# A nanobody on a flavin reductase-like protein: reading an interface one substitution at a time

The target is a bacterial flavin reductase like domain-containing protein, with this sequence: MVSSDKITQKIAEIFGGNGMASVVEEAFARRFPEAVVLATTRSPEGKPNIITLGWWMRTSHKPPMVAISVAHKRFSYELLVRTGEFVLVIPPEEWADAAWLCGTKSGRDVDKFSQTGLKALNADKVSPPLIEGAVAQFECVVRAMVPTGDHTVFAGEVVAAHLGPSKPPLYSLNRSLKLGGVRAADR
The starting binder is a nanobody, numbered straight along the chain as shown: EVQLVESGGGLVQPGGSLRLSCAASDYSPNLFIMGWYRQAPGKGREFVAAISDQGVTAYADSVKGRFTISRDNSKNTVYLQMNSLRAEDTAVYYCAARGGRRGRSWYWGQGTQVTVSS

Folding the sequences together gives this model.
């Protein structure tokens, strides 16, 4: 059995220079590809925002619910706490460049609809906009907020849903936000 | 009908502190989101801080590190501790709340004046 001092020194060497963070991130990177979504928000003053997320899941059938995990540093975090509404958007794979911009730029500083060319549409039940051309999208009202370290999980009830064109959805292919589609095996 | 009653405003010197309170009357269920907005003369209403019934908070950048929002769910009361006050914090402060988790209505208080001057 390896001594505890030797194990402790290995751990310190790995994690003392960001080693534990590096191993954890490498382990998470083994999960790719992962489905990518957009989330729209709108301030009470009427300004919309879009962020790109890989950290989402379906959480309930009755009522239909989804959850998104949003970093506290993102402008959309503030908007979600203030308003409790969002639209979850399933983008087609051809929106890869727009999704990259929405995942890397802050909506505090830029109008993401203008910069991406994505077209906002009025939603039926919530204030945040729909995006024209999405594969599918869900109007959500936040019912619970759970802090999880430097993120908060926002659980939203789906109060309306929309179908768009039947196109391949967007995936994240690696941890550096390489976005694209995935190959199906021919059978 | 939900009514929000603010208190704790007043005159204070720069660097001083104030604690605002806002109590909801005639509402038995917890309000989902409670918060504070402010409006200086000649300016639009701006967000200050918000807190959910589960203790999740958000702050405007201009007040981070100086203001602390908290709430007492048993009383449907929200507080704003304001430290290191500056002249630019002078405004009418409005309490705001969103109804229960299934509601989407917003309620507003009448406001309380905060004045920071020497």
């Amino acid at each position: 059995m390896v001594s505890s001092d030797k194990i402790t020194q290995k751990i310190a060497e790995i994690f003392g220079g960001n080693g534990m963070a590096s191993v954890v991130e490498e382990a998470f990177a083994r999960r790719f590809p992962e489905a990518v979504v957009l989330a729209t928000t709108r301030s009470p003053e009427g300004k919309p925002n879009i962020i790109t997320l890989g950290w989402w899941m379906r959480t309930s059938h009755k009522p239909p619910m989804v959850a998104i995990s949003v970093a506290h540093k993102r402008f959309s975090y503030e908007l979600l706490v203030r308003t409790g509404e969002f639209v979850l958007v399933i983008p087609p794979e051809e929106w890869a460049d727009a999704a990259w911009l929405c995942g890397t730029k802050s909506g505090r500083d830029v109008d993401k609809f203008s910069q991406t060319g994505l077209k906002a549409l009025n939603a039926d039940k919530v204030s945040p906009p729909l995006i024209e051309g999405a594969v599918a999208q869900f109007e959500c009202v936040v019912r619970a907020m759970v802090p999880t370290g430097d993120h908060t999980v926002f659980a939203g009830e789906v109060v309306a849903a929309h179908l768009g064109p039947s196109k391949p959805p967007l995936y994240s292919l690696n941890r550096s936000l390489k976005l694209g589609g995935v190959r199906a095996a021919d059978r | 009908e939900v009514q929000l009653v603010e208190s704790g405003g007043g005159l204070v010197q720069p660097g001083g502190s104030l604690r605002l309170s806002c109590a909801a009357s005639d509402y038995s269920p917890n309000l989902f989101i409670m918060g504070w907005y402010r409006q200086a003369p000649g300016k639009g209403r701006e967000f200050v801080a918000a807190i959910s019934d589960q203790g999740v908070t958000a702050y405007a950048d201009s007040v981070k590190g100086r203001f602390t929002i908290s709430r007492d769910n048993s009383k449907n009361t929200v507080y704003l501790q304001m430290n290191s006050l500056r002249a630019e914090d002078t405004a009418v402060y409005y309490c705001a709340a969103r109804g229960g988790r299934r509601g989407r209505s917003w309620y507003w208080g009448q406001g309380t004046q905060v004045t920071v001057s020497s």
Every structure and every change in binding described here is computed; none of it has been measured.

## CDR3 and the near edge of CDR2

Trial 1 is R101T/W106Y, two substitutions in the binder's CDR3. Our model estimates that together they boost binding over the reference, which at this point is the starting design. Position 101 meets the target's Arg143 through the binder's own backbone, and that hydrogen bond survives the change of side chain. At 106, Trp packs on the target's Arg82. Tyr packs on Pro44 instead, and its side chain hydrogen-bonds to the backbone of Arg82. Elsewhere, the binder's Arg104 loses a hydrogen bond to the backbone of Lys125. A plausible reading is that Tyr suits this spot by being both aromatic and polar, but the two substitutions arrive together, so neither can claim the credit. Both are carried into the reference.

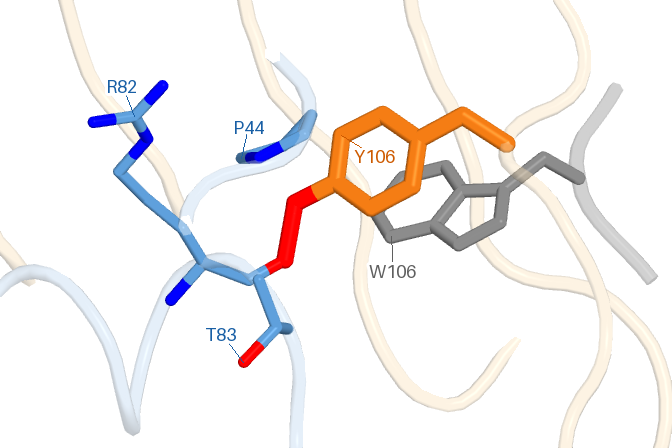
Close-up of W106Y, with the old side chain in gray, the new one in orange, and the target's Pro44, Arg82 and Thr83 in blue. These views use one predicted model apiece and draw its polar contacts as dashes; only those that persist from model to model count as bonds in the text.

Trial 2 is D53N, in CDR2. Regarding the target, this variant is predicted to be a better binder than the reference. Now look for the reason at the interface, and there isn't one to point at. Asp53 has no lasting contact with the target, and neither does Asn53. The one listed change is a loss: the backbone hydrogen bond from the binder's Thr101 to the target's Arg143 goes missing. The substitution removes a negative charge and keeps a polar side chain of similar size, but the contacts don't tell us why that should help. Asn53 joins the reference all the same.

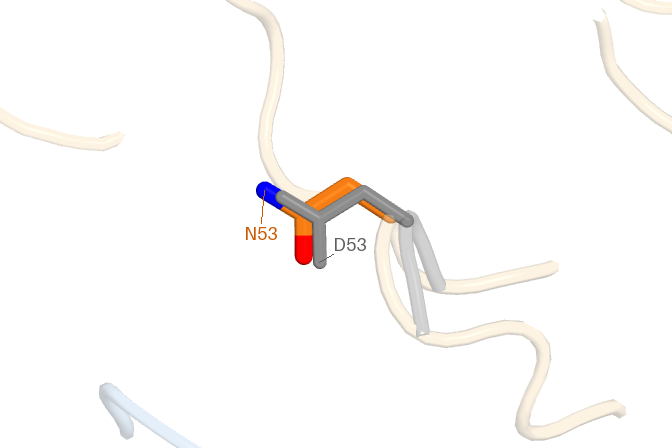
Close-up of D53N, old side chain gray and new one orange, with no target residue close enough to be drawn.

Trial 3 is T57I, a few residues further along CDR2. With Ile in place, the binder is predicted to bind the target about as before. Thr57 reaches the target's Tyr77 through a backbone hydrogen bond, and Ile57 makes the same one. That probably explains the quiet result: the bond belongs to the main chain, so swapping a small polar side chain for a greasy one leaves it alone. The reference keeps Thr57.

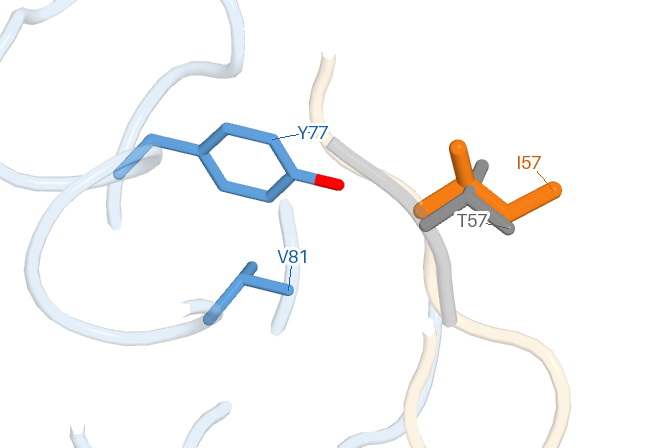
Close-up of T57I, old side chain gray and new one orange, with the target's Tyr77 and Val81 in blue.

## CDR3 opposite Lys125 and Arg143

Trial 4 is R104F, back in CDR3. Our model estimates that it leaves binding about where it was. In the reference, the side chain of Arg104 hydrogen-bonds to the backbone of the target's Lys125 and packs on Val126. Phe104 gives up the hydrogen bond and spreads over Lys125, Val126 and Ser127. One way to read this is as an even trade, with polar contact going out and hydrophobic contact coming in. Arg104 stays in the reference.

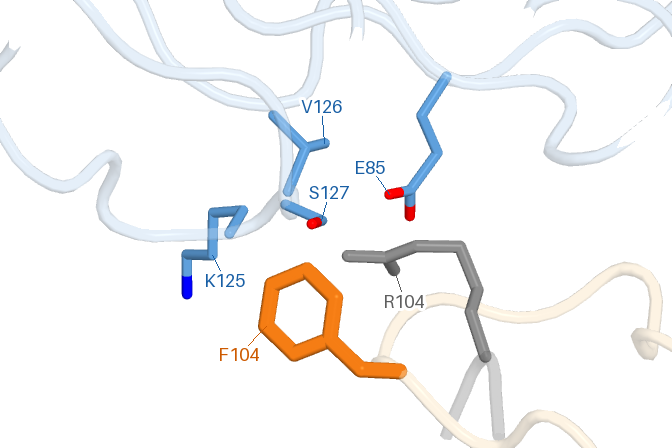
Close-up of R104F, the old binder laid onto the new pose, with the target's Glu85, Lys125, Val126 and Ser127 in blue.

Trial 5 is G100E, also in CDR3. Regarding the target, the variant is predicted to be about as good a binder as the reference. Gly100 makes a backbone hydrogen bond to the target's Arg143, and Glu100 keeps it. You might hope that a negative side chain beside an arginine would add a salt bridge, but the model shows none. The likely lesson is that the backbone does the work here and the new side chain adds little. Gly100 remains.

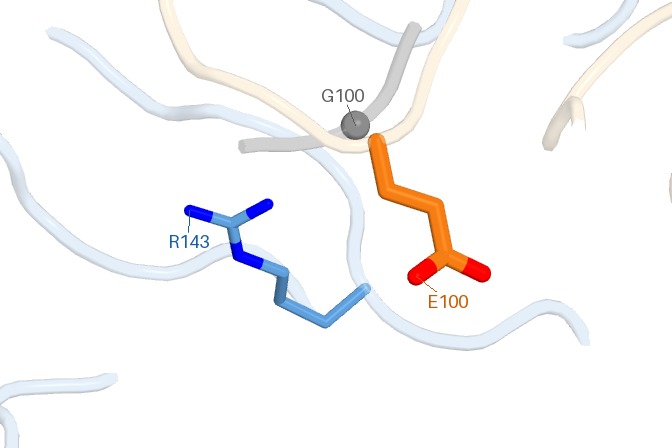
Close-up of G100E, old residue gray and new side chain orange, with the target's Arg143 in blue.

Trial 6 is A50G/G100D, one substitution in CDR2 and one in CDR3. With both in place, the binder is predicted to bind the target less readily than the reference. Ala50 packs on the target's Arg82; Gly50 has no side chain to do that and only grazes Val81. Asp100 still makes the backbone hydrogen bond to Arg143, and the binder's Ala58 picks up packing on Tyr77. The lost methyl group at 50 is a reasonable suspect, but the pair is never separated, so Asp100 may share the blame. Neither is carried forward.

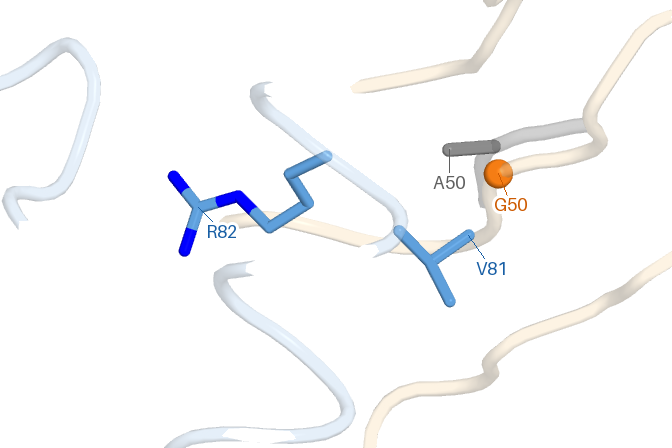
Close-up of A50G, old side chain gray and new residue orange, with the target's Val81 and Arg82 in blue.

## CDR2 against the helix, and CDR3 beside it

Trial 7 is A58Y, in CDR2. Our model estimates that it diminishes binding. Ala58 packs on the target's Glu78 and Val81. Tyr58 keeps both, adds Tyr77, and gains a side-chain hydrogen bond to the target's Arg108. Judged by that residue alone, this looks like an upgrade. Its neighbors tell another story: Phe47 no longer packs on Glu78, and Thr57 loses its backbone hydrogen bond to Tyr77, although Val56 does gain contact with Val81. Perhaps the larger side chain fits only by disturbing residues that were already well placed. The reference keeps Ala58.

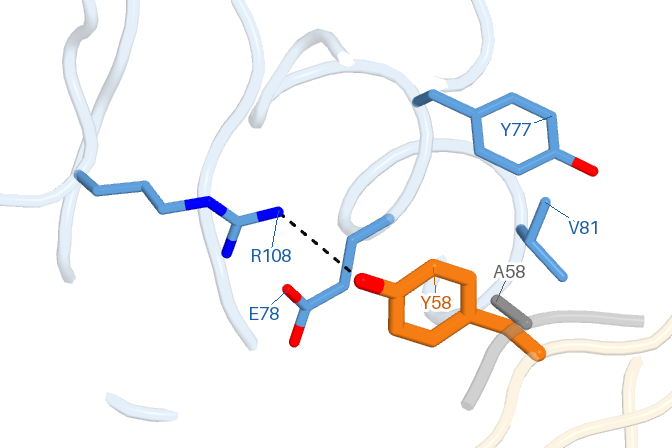
Close-up of A58Y, old side chain gray and new one orange, with the target's Tyr77, Glu78, Val81 and Arg108 in blue.

Trial 8 is R104P, which returns us to CDR3. Regarding the target, this variant is predicted to bind about as well as the reference. Arg104 brings its hydrogen bond to the backbone of Lys125 and its packing on Val126; Pro104 has no lasting contact at all. Set this beside Phe at the same position, and the inference is that the arginine's contacts are worth little overall to this binder. Arg104 stays for now, since Pro offers no predicted gain.

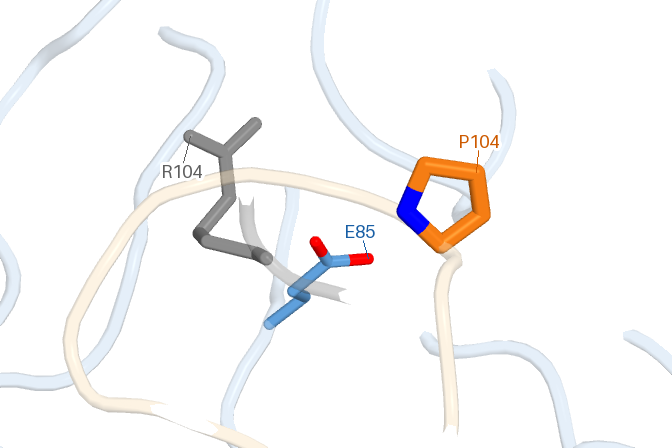
Close-up of R104P, the old binder laid onto the new pose, with the target's Glu85 in blue.

Trial 9 is S52W, in CDR2. With Trp there, the binder is predicted to bind the target far less readily. Ser52 packs on the target's Met145. Trp52 holds that contact and adds Val142, but the binder's Phe32, over in CDR1, loses its packing on Val142, Arg143 and Met145. So one aromatic residue arrives on this patch as another leaves it. Size is the likely problem: the space that suits a serine seems too small for a tryptophan beside Phe32. Ser52 is retained.

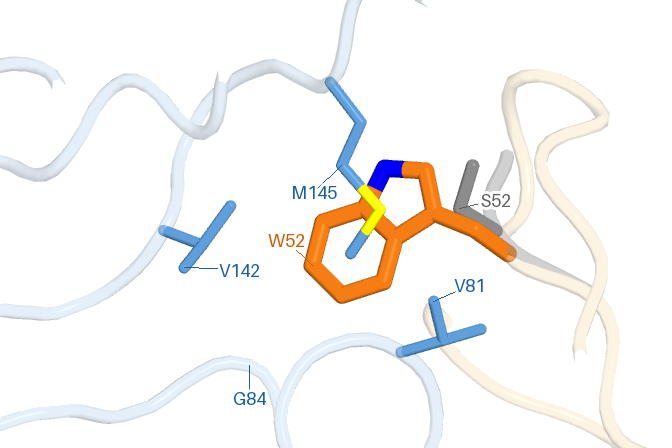
Close-up of S52W, old side chain gray and new one orange, with the target's Val81, Gly84, Val142 and Met145 in blue.

Trial 10 is V56Y/G100Q, pairing CDR2 with CDR3. Our model estimates that the two together diminish binding by a wide margin. Val56 packs on the target's Met145 and Pro147, while Gly100 makes its backbone hydrogen bond to Arg143. In the variant, the model can't settle where either new residue sits, so we have no reliable contacts to compare. The bulk of Tyr56 may be hard to place, but this trial can't separate it from Gln100. Val56 and Gly100 both stay.

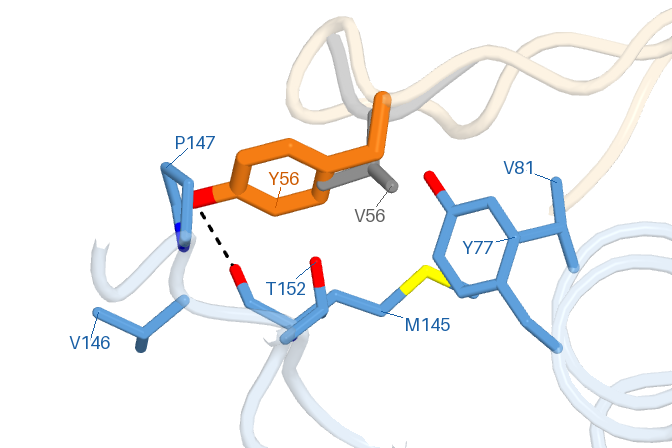
Close-up of V56Y, old side chain gray and new one orange, with the target's Tyr77, Val81, Met145, Val146, Pro147 and Thr152 in blue.

Trial 11 is A50W, again in CDR2. Regarding the target, the variant is predicted to be a much worse binder than the reference. Ala50 packs on the target's Arg82. For Trp50 the model finds no position it can trust, so its contacts remain unknown. This time the substitution stands alone, and size is the natural inference: a very large side chain replaces a very small one in the middle of the interface. Ala50 is kept.

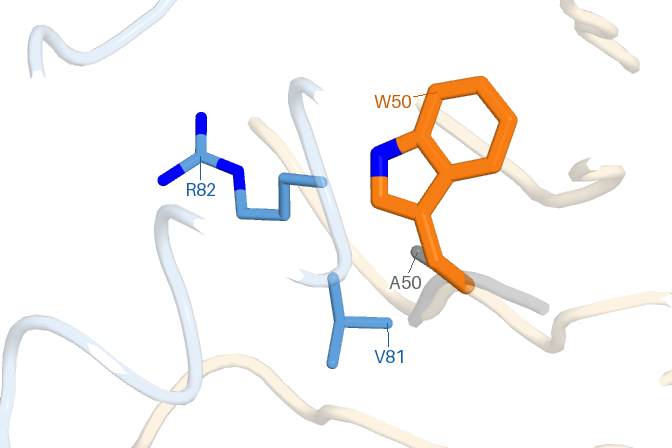
Close-up of A50W, old side chain gray and new one orange, with the target's Val81 and Arg82 in blue.

## CDR3 beside Lys125 and Glu85

Trial 12 is R102A, in CDR3. With Ala in place, the binder is predicted to bind the target more readily. In the starting design, Arg102 sits close to the like-charged Arg143 of the target and also forms a salt bridge with Glu157. In the current reference it has no lasting contact. Ala102 packs on the target's Lys125. Removing a positive charge from a neighborhood that holds Lys125 and Arg143 probably eases some repulsion. Ala102 is carried forward.

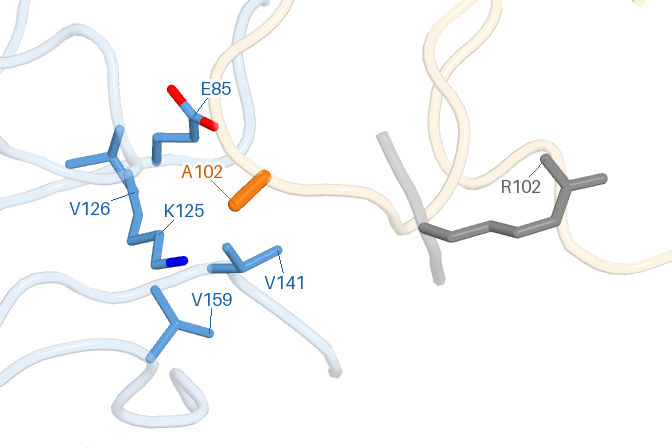
Close-up of R102A, the old binder laid onto the new pose, with the target's Glu85, Lys125, Val126, Val141 and Val159 in blue.

Trial 13 is R104G, two residues along. Our model estimates that it boosts binding. Against the new reference, Arg104 no longer has a lasting contact to lose, and Gly104 makes only a glancing one with the target's Glu85. Elsewhere, the side chain of Gln54 gains a hydrogen bond to the backbone of Arg143, while Ala58 gives up its packing on Glu78. Losing the positive charge can't be the whole answer, because Phe and Pro lost it too without a predicted gain, though they were tried while Arg102 was still present. Glycine's small size may matter, but the contacts leave this open. Gly104 enters the reference.

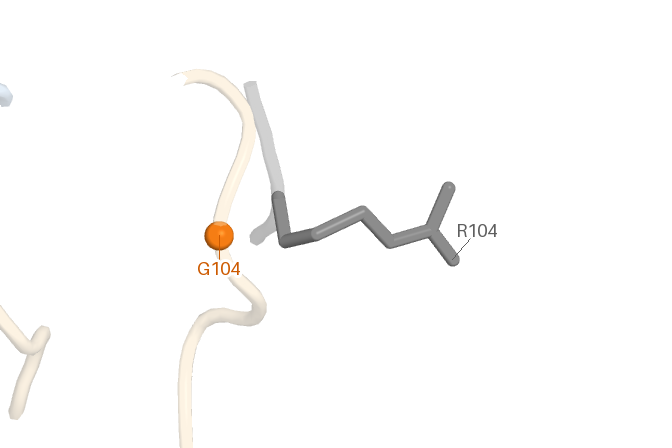
Close-up of R104G, old side chain gray and new residue orange, with no target residue close enough to be drawn.

## CDR2 over Tyr77, Met145 and Pro147

Trial 14 is A50S/V56M, both in CDR2. Regarding the target, this variant is predicted to be a far worse binder than the reference. The direct contacts hardly warn us. Ser50 packs on Arg82 just as Ala50 does. Met56 keeps Val56's packing on Tyr77, Met145 and Pro147, and adds Thr152. What disappears is the hydrogen bond from Gln54 to the backbone of Arg143. That loss alone seems a thin explanation for so large a drop, and the pair doesn't tell us which substitution matters more. Ala50 and Val56 stay.

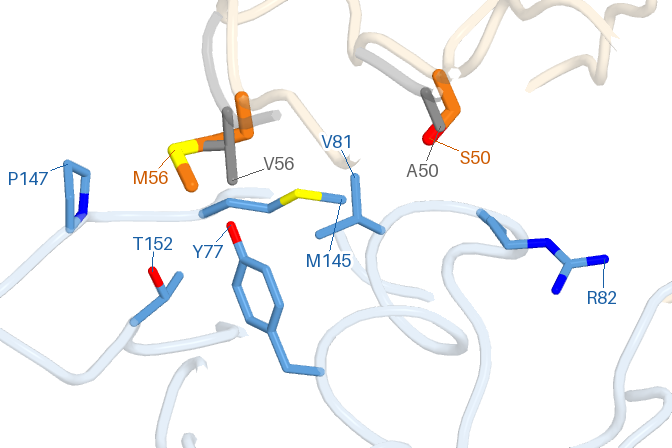
Close-up of V56M, made together with A50S, old side chains gray and new ones orange, with the target's Tyr77, Val81, Arg82, Met145, Pro147 and Thr152 in blue.

Trial 15 is V56L, at the same CDR2 position on its own. With Leu there, the binder is predicted to bind the target far less readily. Leu56 holds on to Tyr77, Met145 and Pro147 and adds Val81, Thr152 and Phe154, and Ala58 regains its packing on Glu78. More contact, then, and a much poorer prediction. Leu is as hydrophobic as this site could ask for, so the extra size is the likelier culprit, though the contacts don't show what it costs. Val56 remains.

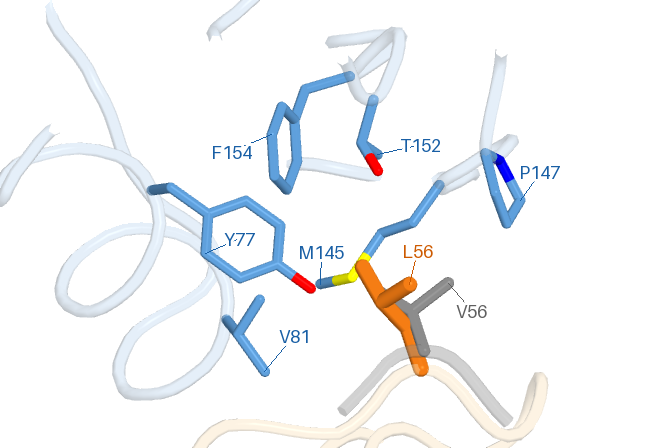
Close-up of V56L, old side chain gray and new one orange, with the target's Tyr77, Val81, Met145, Pro147, Thr152 and Phe154 in blue.

## The CDR3 backbone at Glu85 and Lys125

Trial 16 is G103T, in CDR3. Our model estimates that it diminishes binding. Gly103 makes backbone hydrogen bonds to the target's Glu85 and Lys125, the latter running backbone to backbone. Thr103 keeps neither and only brushes Lys125. The binder's Ala102 also stops packing on Lys125, and Gln54 loses its hydrogen bond to the backbone of Arg143. The likely reason is that a side chain at 103 prevents the close approach that glycine allows. Gly103 stays.

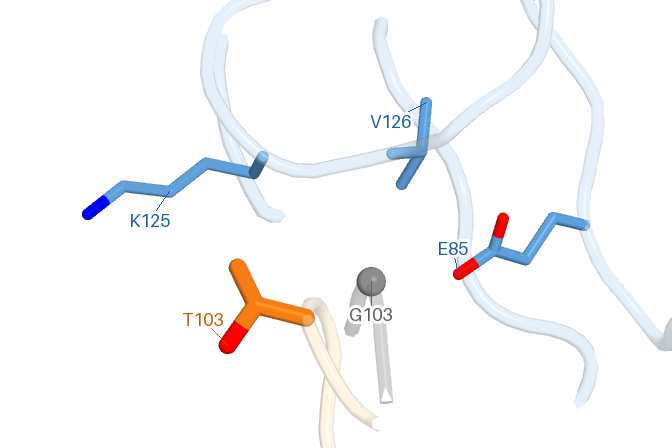
Close-up of G103T, old residue gray and new side chain orange, with the target's Glu85, Lys125 and Val126 in blue.

## The assembled interface

The overall best is therefore the reference from trial 13, carrying D53N, R101T, R102A, R104G and W106Y. It is predicted to bind far better than the starting design, and this is its sequence: EVQLVESGGGLVQPGGSLRLSCAASDYSPNLFIMGWYRQAPGKGREFVAAISNQGVTAYADSVKGRFTISRDNSKNTVYLQMNSLRAEDTAVYYCAARGGTAGGSYYWGQGTQVTVSS

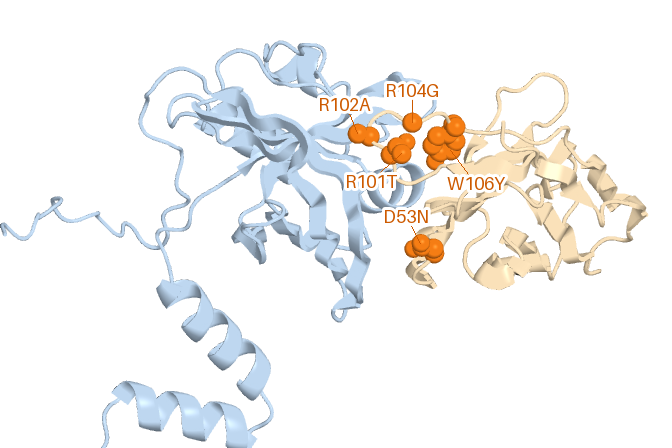
The whole final complex, target pale blue and binder pale orange, with the side chains that differ from the start as orange spheres.

## What this target wants from a binder

The predictions favor small, closely fitted residues in CDR2. Position 56 wants Val: Leu alone is far worse, and Tyr and Met fare just as badly in pairs. Position 50 favors Ala. Trp alone is far worse there, while Gly and Ser were tried only alongside other substitutions. Ser52 and Ala58 should also stay small, since added bulk comes with lost contacts nearby. At 57 the backbone bond to Tyr77 matters more than the side chain, and Ile is tolerated.

In CDR3, the predictions favor Gly103, whose backbone meets Glu85 and Lys125. Gly100 bonds to Arg143 through its backbone and tolerates Glu. Near Lys125, Ala102 and Gly104 are preferred to arginines, while Tyr106 offers an aromatic face and a polar group to Pro44 and Arg82, its benefit still tied to Thr101. Asn53 helps for reasons the contacts don't reveal.

Around these sit residues that were never varied, so their value is inferred from contacts alone: Phe32 on Val142, Arg143 and Met145; Ile33, Tyr37 and Phe47 around Arg82; Gln54 at the backbone of Arg143 and Met145; and Arg98, paired with Glu85.

What to avoid is bulk in CDR2, side chains at 103, and needless positive charge near Lys125 and Arg143. And don't judge a substitution by its own new contacts: Leu56 and Tyr58 both gain some, and both are predicted to bind worse.